# A nanobody interface on a glutaredoxin family protein

The starting design was a 126-residue nanobody that sat with all three CDR loops against its target, a glutaredoxin family protein from Acidobacteriota. Every structure and outcome here comes from computational prediction, and none was measured.

Target sequence: MKRGTRAPGAGADNLKLTTKPHVIFYTKPGCHLCEDARREIERAGCPGQFTFEEVNILSDPELQRRYGVDIPVVLINGTHAFKHQLTSKDFRRAIRRFS

Starting nanobody: QVQLVESGGGLVQAGGSLRLSCAASGRTFHLLFMGWYRQAPGKQRELVAAILRGGNTAYGDFVKGRFTISRGNAKNTVYLQMNSLSVEDTAVYYCAAAYEAKEGAGFDSEEGYDYWGQGTQVTVSS

Here is the predicted structure of the unmutated complex.
């Protein structure tokens, strides 16, 4: 299959996003690791540099199936960025990489 | 399970405009991205535009500002406004959607998409 390449016409390097990255944070009530991850995100010191959506996986059986053993799970622009845990430093670095 | 139905294709003169629509139904709340691909006879299917959860958009380089992808207010419908059409835009246009993130495959590759519509023909006459 064709992958995005650096050559003209390959498509990948011409598909850059035009706005700040979107973060999806999958969690559930009572998840200690999720609370730790939320705190690390808040402490990263990059408010306004991303949009943020928190999703409770108990809201949908399919989300529980997909993410239940992996939470907390963090996606940035629809790609996997973190699971189980993260640090403020690594989160800040990831946001800069997607900006 | 997500079902995608395209509409809005047809015949248009060069320089004209069309607006394609894609209605998504089923378990759509958790879709990560939707996009439009096109395939002309004898050519590979190529990305036209994508819109991500959160609203970010991306376009294939051949679009050159002529097309705009957008989402309806209820977020179940995506549109592709196509302006300044030329005969080279003649193709079957497919709506596609992704439900999960995949390693090594994002919105810019066919492998990144889980669901595909049946396609709608766009024909641009000179």
């Amino acid at each position: 299959m064709k992958r995005g390449t650096r050559a003209p016409g390959a498509g990948a390097d011409n598909l850059k996003l035009t706005t700040k990255p979107h973060v999806i944070f999958y969690t559930k009530p009572g998840c200690h690791l999720c609370e730790d991850a939320r705190r690390e995100i808040e402490r990263a010191g990059c408010p306004g540099q991303f949009t943020f959506e928190e999703v409770n996986i108990l809201s949908d059986p399919e989300l529980q199936r997909r993410y239940g053993v992996d939470i907390p799970v963090v996606l940035i622009n629809g790609t996997h960025a973190f699971k189980h845990q993260l640090t403020s430093k690594d989160f800040r670095r990831a946001i800069r990489r997607f900006s | 399970q997500v079902q995608l139905v395209e509409s809005g294709g047809g015949l248009v003169q060069a320089g004209g405009s069309l607006r394609l629509s894609c209605a998504a139904s089923g378990r759509t709340f958790h879709l990560l991205f939707m996009g439009w691909y096109r395939q002309a006879p004898g050519k590979q299917r190529e990305l036209v535009a994508a819109i991500l959860r959160g609203g970010n958009t991306a376009y294939g380089d051949f679009v050159k500002g002529r097309f705009t992808i957008s989402r309806g207010n209820a977020k179940n419908t995506v549109y592709l406004q196509m302006n300044s059409l030329s005969v080279e835009d003649t193709a079957v246009y497919y709506c596609a959607a992704a439900y999960e993130a995949k390693e090594g495959a994002g919105f810019d590759s066919e492998e990144g998409y889980d669901y595909w519509g049946q396609g709608t023909q766009v024909t641009v006459s000179s």

Numbering runs sequentially along each chain, without an antibody scheme. CDR1 reached target Asp60, Leu63 and Leu75, while CDR2 lay across the strand residues Ile24 and Glu53 and the loops at Thr19 and Asn77. CDR3 touched the target helix at Glu62 and Arg66, the strands at Leu75 and His80, and the N-terminal loop at Leu15 and Leu17. The nanobody framework also rested against target Asn14 and Leu15.

## The N-terminal loop and neighbouring strands

The first round changed nanobody Arg53 to His, Phe107 to Leu and Asp108 to Tyr. Arg53 had lain against target Ile24 and formed a salt bridge with Glu53, Phe107 had covered Leu15 and Leu17, and Asp108 had touched Leu15. The predicted binding call was no change, and the starting design was retained. In a different pose, His53 met target His22 and Ile24, while Leu107 and Tyr108 found no consistent partner. The rearrangement may have made up for the lost contacts, so these positions were not necessarily dispensable.

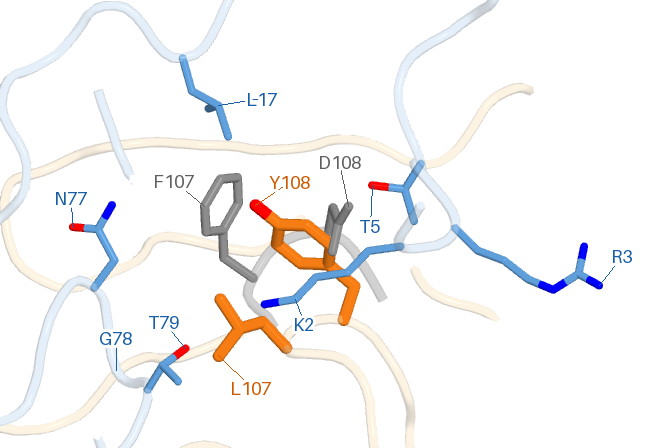
Asp108 to Tyr and Phe107 to Leu, with old side chains in gray, new ones in orange, and target residues including Arg3, Leu17 and Asn77 in blue. These views use one predicted model apiece and draw its polar contacts as dashes; the description keeps to bonds found in a majority of the models.

Next, Leu32 in CDR1, which rested on target Leu75, became Trp. In the presence of Trp32, predicted binding appeared greatly diminished, and the mutation was dropped. The nanobody could no longer be placed reliably on the target. An indole may simply be too large for the space beside this strand.

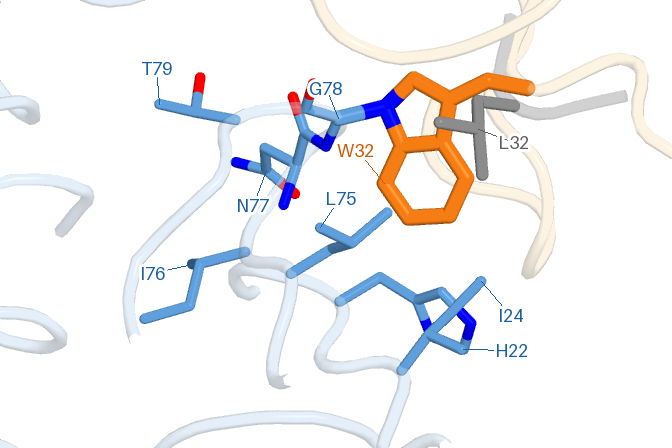
Leu32 to Trp, with target Ile24, Leu75 and Asn77 to Thr79.

Leu52 in CDR2, which lay against target Asn77, was changed to Thr. The computed affinity of this variant came out far behind that of the starting design. No trustworthy pose emerged, but the shorter, branched and more polar threonine plausibly failed to cover the loop as leucine had.

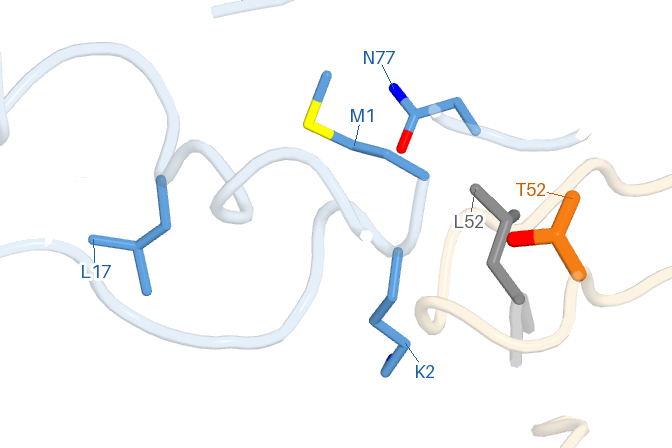
Leu52 to Thr, shown with target Leu17 and Asn77.

The following round took Phe107, the CDR3 ring lying on target Leu15 and Leu17, to Trp. The affinity prediction was an improvement, and this became the best design so far. Trp107 kept the same partners, which suggests that its broader ring covered the hydrophobic leucines more fully.

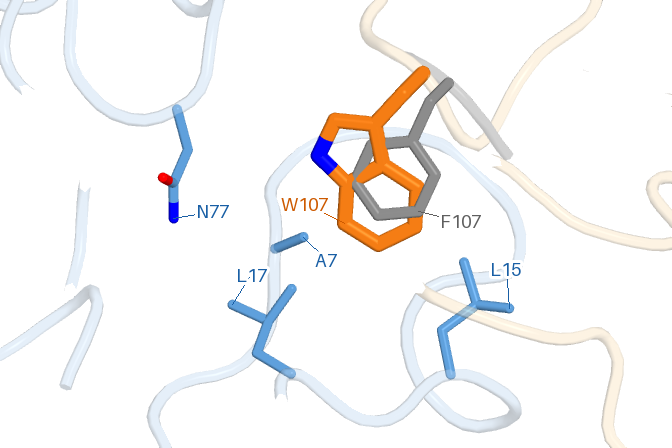
Phe107 to Trp, with target Ala7, Leu15, Leu17 and Asn77.

With Trp107 in place, Thr57 in CDR2 was changed to Leu. The threonine had only grazed target Lys16, Leu17 and Thr18. After the mutation, the nanobody showed about the same modelled affinity as the best design so far, so Thr57 stayed. Leu57 leaned on target Lys16, but nanobody Arg53 lost its packing against Glu53, and the changes may have offset each other.

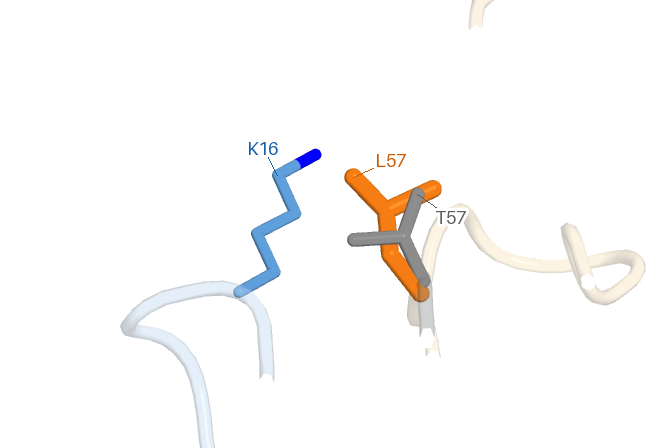
Thr57 to Leu beside target Lys16, with the earlier nanobody superposed on the new pose.

Gly54, a CDR2 residue in glancing contact with target His22, then became Lys. Our calculations indicated that this strongly disfavored complex formation, and they gave no dependable pose. There may be no room for a long side chain here, or the turn may need a backbone conformation that glycine adopts most easily.

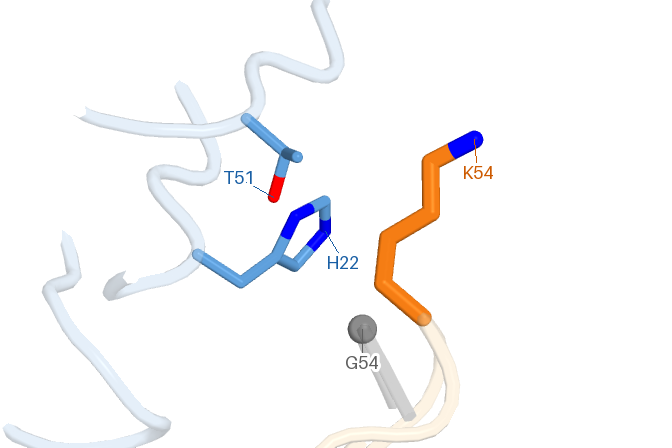
Gly54 to Lys, with target His22 and Thr51.

The next round combined Arg27 to Asn, Arg53 to Asn and Ala58 to Phe. Arg27 had paired with target Asp60, Arg53 had paired with Glu53 while touching Ile24, and Ala58 had sat against Leu15. The predicted binding call was a large loss, with no well-defined complex to inspect. Removing the salt bridges and crowding target Leu15 are both reasonable explanations, but their effects could not be separated.

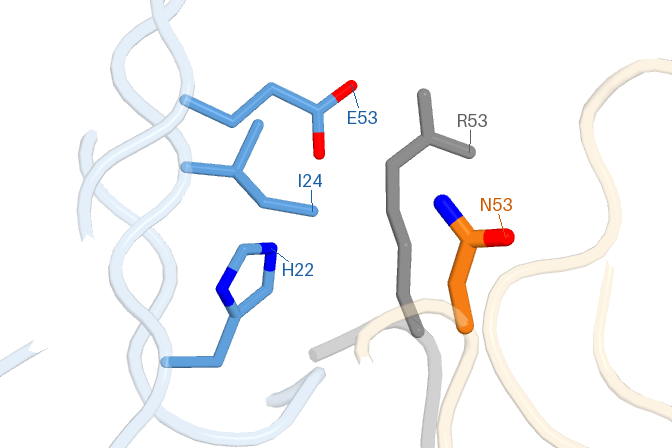
Arg53 to Asn, with target His22, Ile24 and Glu53.

## CDR3 and the helix around Arg66

Nanobody Tyr99 was changed to Phe. The tyrosine had hydrogen-bonded to target Asp60 and lain along Glu62 and Arg66, with its backbone also bonding to Arg66. In the presence of Phe99, modelled binding appeared unaffected, and Tyr was retained. The ring still met Glu62 and Arg66 although the hydrogen bonds were gone, so packing probably mattered more than the hydroxyl.

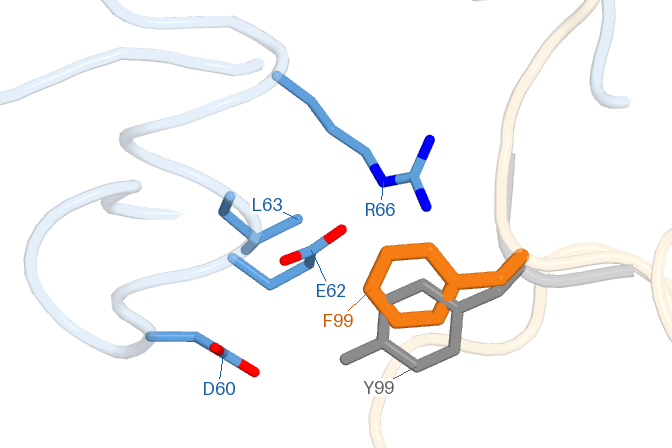
Tyr99 to Phe, with target Asp60, Glu62, Leu63 and Arg66.

Its neighbour Glu100, which lay against target Arg66 and formed a salt bridge with it, became Val. The predicted affinity of this variant came out ahead of the best design so far, and Val100 was carried forward. Valine contacted both Arg66 and Tyr67 of the target, and the backbone of nanobody Ala101 gained a hydrogen bond to Tyr67. Nanobody Tyr99 traded its Arg66 contacts for packing on Asp60 and Leu63, while Trp107 lost touch with Leu15. A compact nonpolar residue seems to have seated the loop better on the helix, outweighing a salt bridge that may have been partly exposed to water.

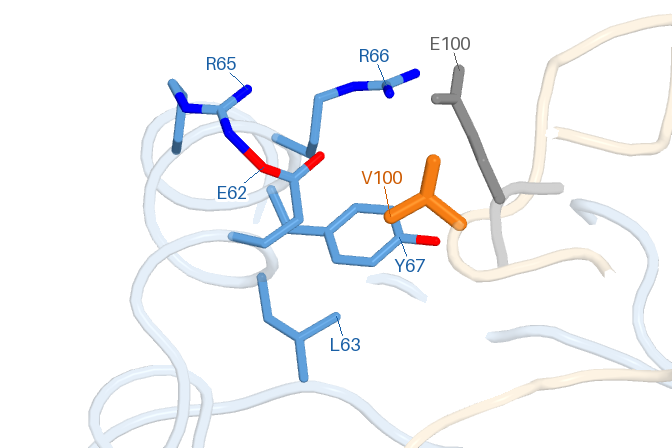
Glu100 to Val, with target helix residues including Leu63, Arg66 and Tyr67.

Nanobody Lys102, which only brushed target Arg66 and His80, was then changed to Arg. The affinity prediction showed no real departure from the best design so far, and the mutation was not adopted in this round. Arg102 put its positive charge near that of target Arg66, while nanobody Arg53 gained contact with Ile24 and Trp107 regained Leu15. Mild repulsion and the extra packing may have cancelled.

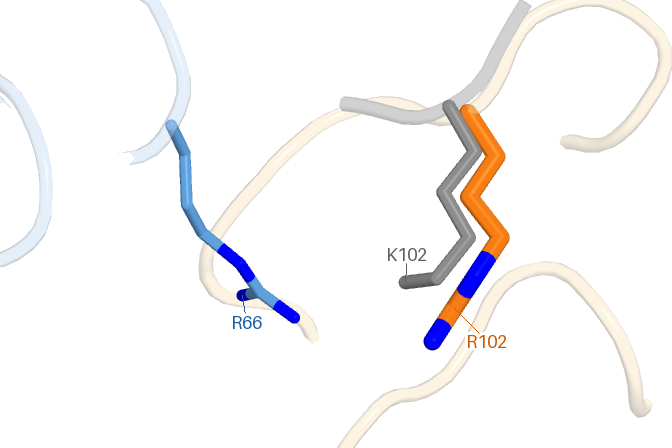
Lys102 to Arg, beside target Arg66.

## The charged partners Lys16, Glu53 and Asp60

One round brought together Leu32 to Val, Thr57 to Glu and Lys102 to Arg. Leu32 had rested on target Leu75, Thr57 had skimmed Lys16 and Thr18, and Lys102 had lain loosely by Arg66 and His80. After these mutations, the nanobody showed a gain in computed affinity, and all three entered the best design so far.

Val32 kept the contact with target Leu75, and Glu57 made both a salt bridge and a backbone-to-backbone hydrogen bond with Lys16. Arg102 again sat near target Arg66, which now paired with nanobody Asp114. Since Arg102 alone had been neutral, the Lys16 pairing is an attractive explanation, although neither Glu57 nor Val32 was tested by itself.

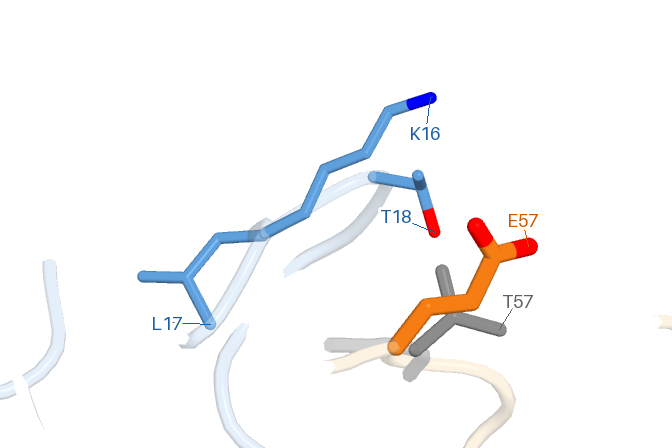
Thr57 to Glu, with target Lys16, Leu17 and Thr18.

Then came Arg27 to Pro, Arg53 to Tyr and Glu57 to Arg. The old residues had formed salt bridges with target Asp60, Glu53 and Lys16, respectively. With the three substitutions present, predicted binding appeared sharply diminished, and they were discarded. Pro27 had no lasting contact, Tyr53 lay on target Ile24 and Glu53 without a charge to offer, and Arg57 scarcely reached Leu15 and Lys16. Nanobody Gly55 lost its backbone hydrogen bond to Thr18, though Asn56 gained a bond to Thr19. The combined loss of complementary charges is the likely cause, but no single mutation can be blamed.

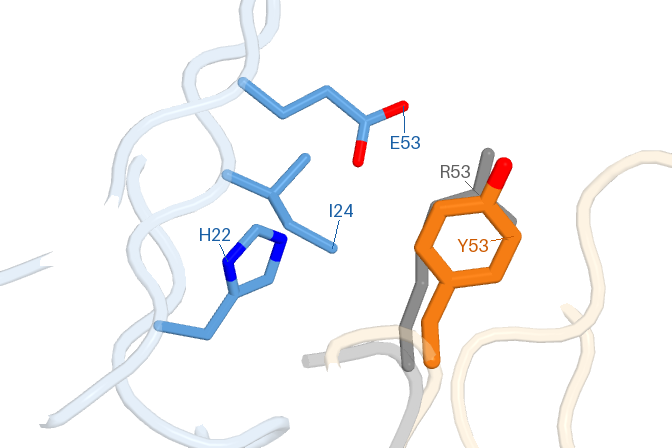
Arg53 to Tyr, with target His22, Ile24 and Glu53.

Nanobody Arg27, the salt-bridge partner of target Asp60, was next changed alone to Lys. The modelled affinity came out even with the best design so far, and Arg stayed. Lys27 preserved the bridge, suggesting that either kind of positive side chain can serve here.

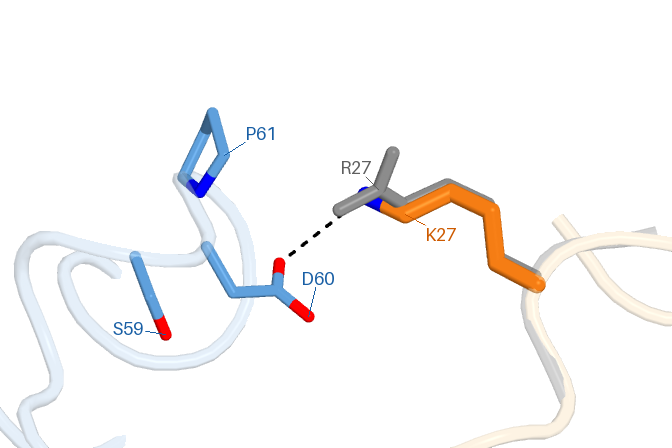
Arg27 to Lys, with target Ser59, Asp60 and Pro61.

## Along CDR3 and the CDR2 turn

Nanobody Val100, lying against target Arg66 and Tyr67, was returned to Glu. Our calculations indicated that this disfavored complex formation, so valine remained. Glu100 touched both residues and restored the salt bridge to Arg66, and nanobody Glu57, Tyr99 and Ala101 picked up contacts with Thr18, Arg66 and Thr79, respectively. These contacts do not explain the decline. It did agree with the earlier comparison at this position, and the cost of stripping water from a carboxylate is one possible reason.

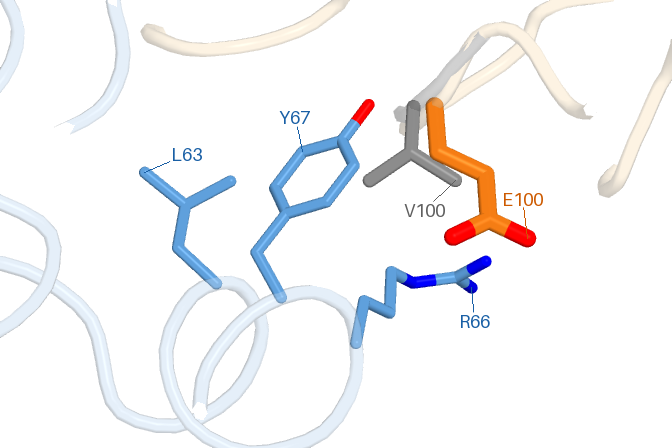
Val100 to Glu, with target Leu63, Arg66 and Tyr67.

Further along CDR3, Ala105, which had no regular partner on the target, became Asp. The computed binding call was no change, and Ala was kept. Asp105 found no partner either, so this side chain probably faced mostly solvent, where a charge is easily accommodated.

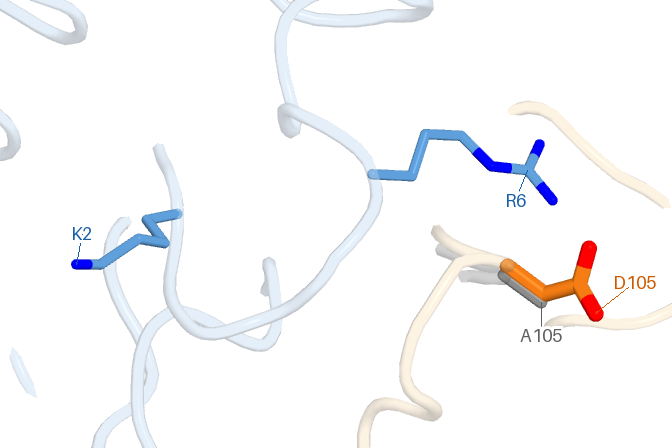
Ala105 to Asp, with target Lys2 and Arg6.

Asn56 in CDR2 was changed to Leu. The asparagine had touched target Leu17 and hydrogen-bonded to the backbone of Thr18, Thr19 and Lys20, as well as to the side chains of Thr18 and Asn77. In the presence of Leu56, predicted binding appeared diminished, and Asn was retained. The pose shifted, leaving leucine against Asn77 alone, while nanobody Gly55 lost its bond to Thr18 and Ala58 came off Leu15. Leucine is similar in size but its side chain cannot hydrogen-bond, so the polar network probably held CDR2 in register with the target loop.

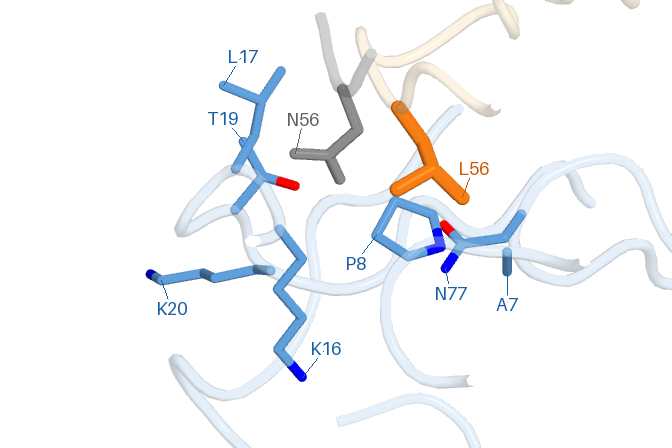
Asn56 to Leu, with target residues including Leu17, Thr19, Lys20 and Asn77.

Nanobody Asp108, which by now rested on target Ala10, became Gly. The predicted affinity of this variant came out level with the best design so far, and it was not carried forward. Gly108 made only a passing contact with target Gly9, which implies that the aspartate's hold on this glycine-rich stretch had contributed little.

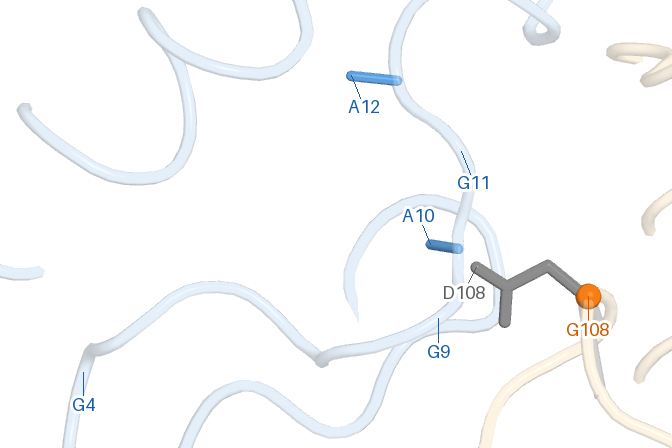
Asp108 to Gly, with the target stretch from Gly9 to Ala12.

Nanobody Tyr99 was changed to Met. At this stage the tyrosine hydrogen-bonded to target Asp60 and lay against Asp60, Glu62 and Leu63. The affinity prediction was essentially unchanged from the best design so far, and Tyr stayed. Met99 kept Glu62 and Leu63, while nanobody His30 gained a hydrogen bond to target Ser59 and Asp108 gained one to the backbone of Gly11. As with Phe, a sizeable, largely nonpolar side chain against the helix seemed sufficient.

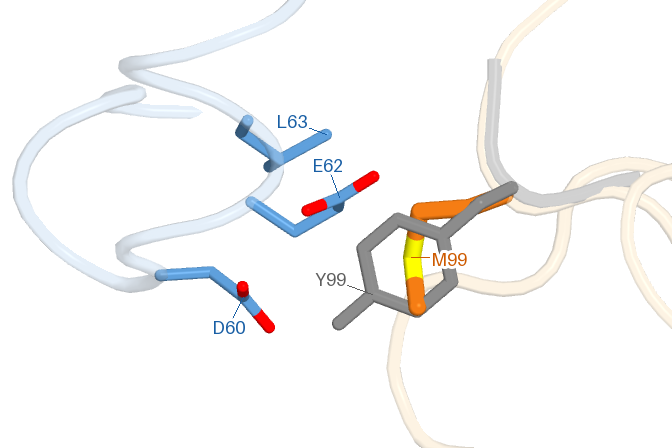
Tyr99 to Met, with target Asp60, Glu62 and Leu63.

## The whole interface

The best design overall carried Leu32 to Val, Thr57 to Glu, Glu100 to Val, Lys102 to Arg and Phe107 to Trp. Its predicted binding was far better than that of the starting nanobody, and its interface was modelled with confidence.

Final nanobody: QVQLVESGGGLVQAGGSLRLSCAASGRTFHLVFMGWYRQAPGKQRELVAAILRGGNEAYGDFVKGRFTISRGNAKNTVYLQMNSLSVEDTAVYYCAAAYVAREGAGWDSEEGYDYWGQGTQVTVSS

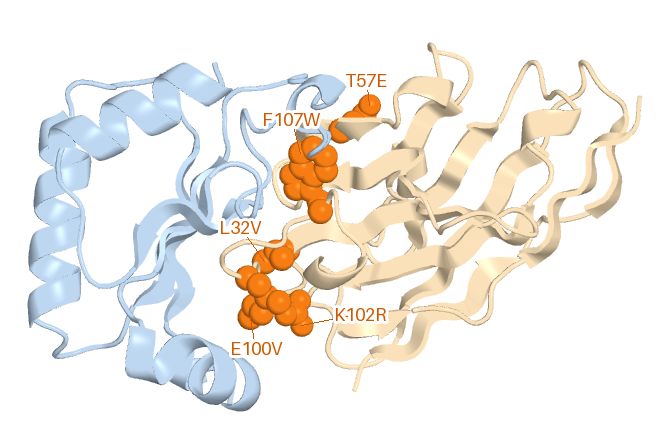
The final complex, with the target in pale blue, the nanobody in pale orange, and side chains that differ from the start as orange spheres.

The predictions favor a binder with well-fitted nonpolar side chains in CDR3. The clearest evidence, from single mutations, supports Trp over Phe at 107, by the target's Leu15 loop, and Val over Glu at 100, against target Arg66 and Tyr67, even though Glu could form a salt bridge there. Position 99 accepted Tyr, Phe or Met, and the substitutions at 105 and 108 made little difference.

In CDR2 the predictions favor Asn at 56, hydrogen-bonded to the target loop from Thr18 to Lys20 and to Asn77, together with Leu at 52 and Gly at 54. They also lean toward complementary charges: Arg or Lys at 27 for target Asp60, Arg at 53 for Glu53, and Glu at 57 for Lys16, although that case rests mainly on combined mutations. In the final model, nanobody Glu103 and Asp114 extended the pattern by pairing with target Lys83 and Arg66.

Position 32, against target Leu75, is predicted to suit a modest aliphatic residue such as Leu or Val. The changes to avoid, on these calculations, are a bulky ring at 32, a short polar residue at 52, a long side chain at 54, a nonpolar replacement at 56, and the loss of several salt bridges at once.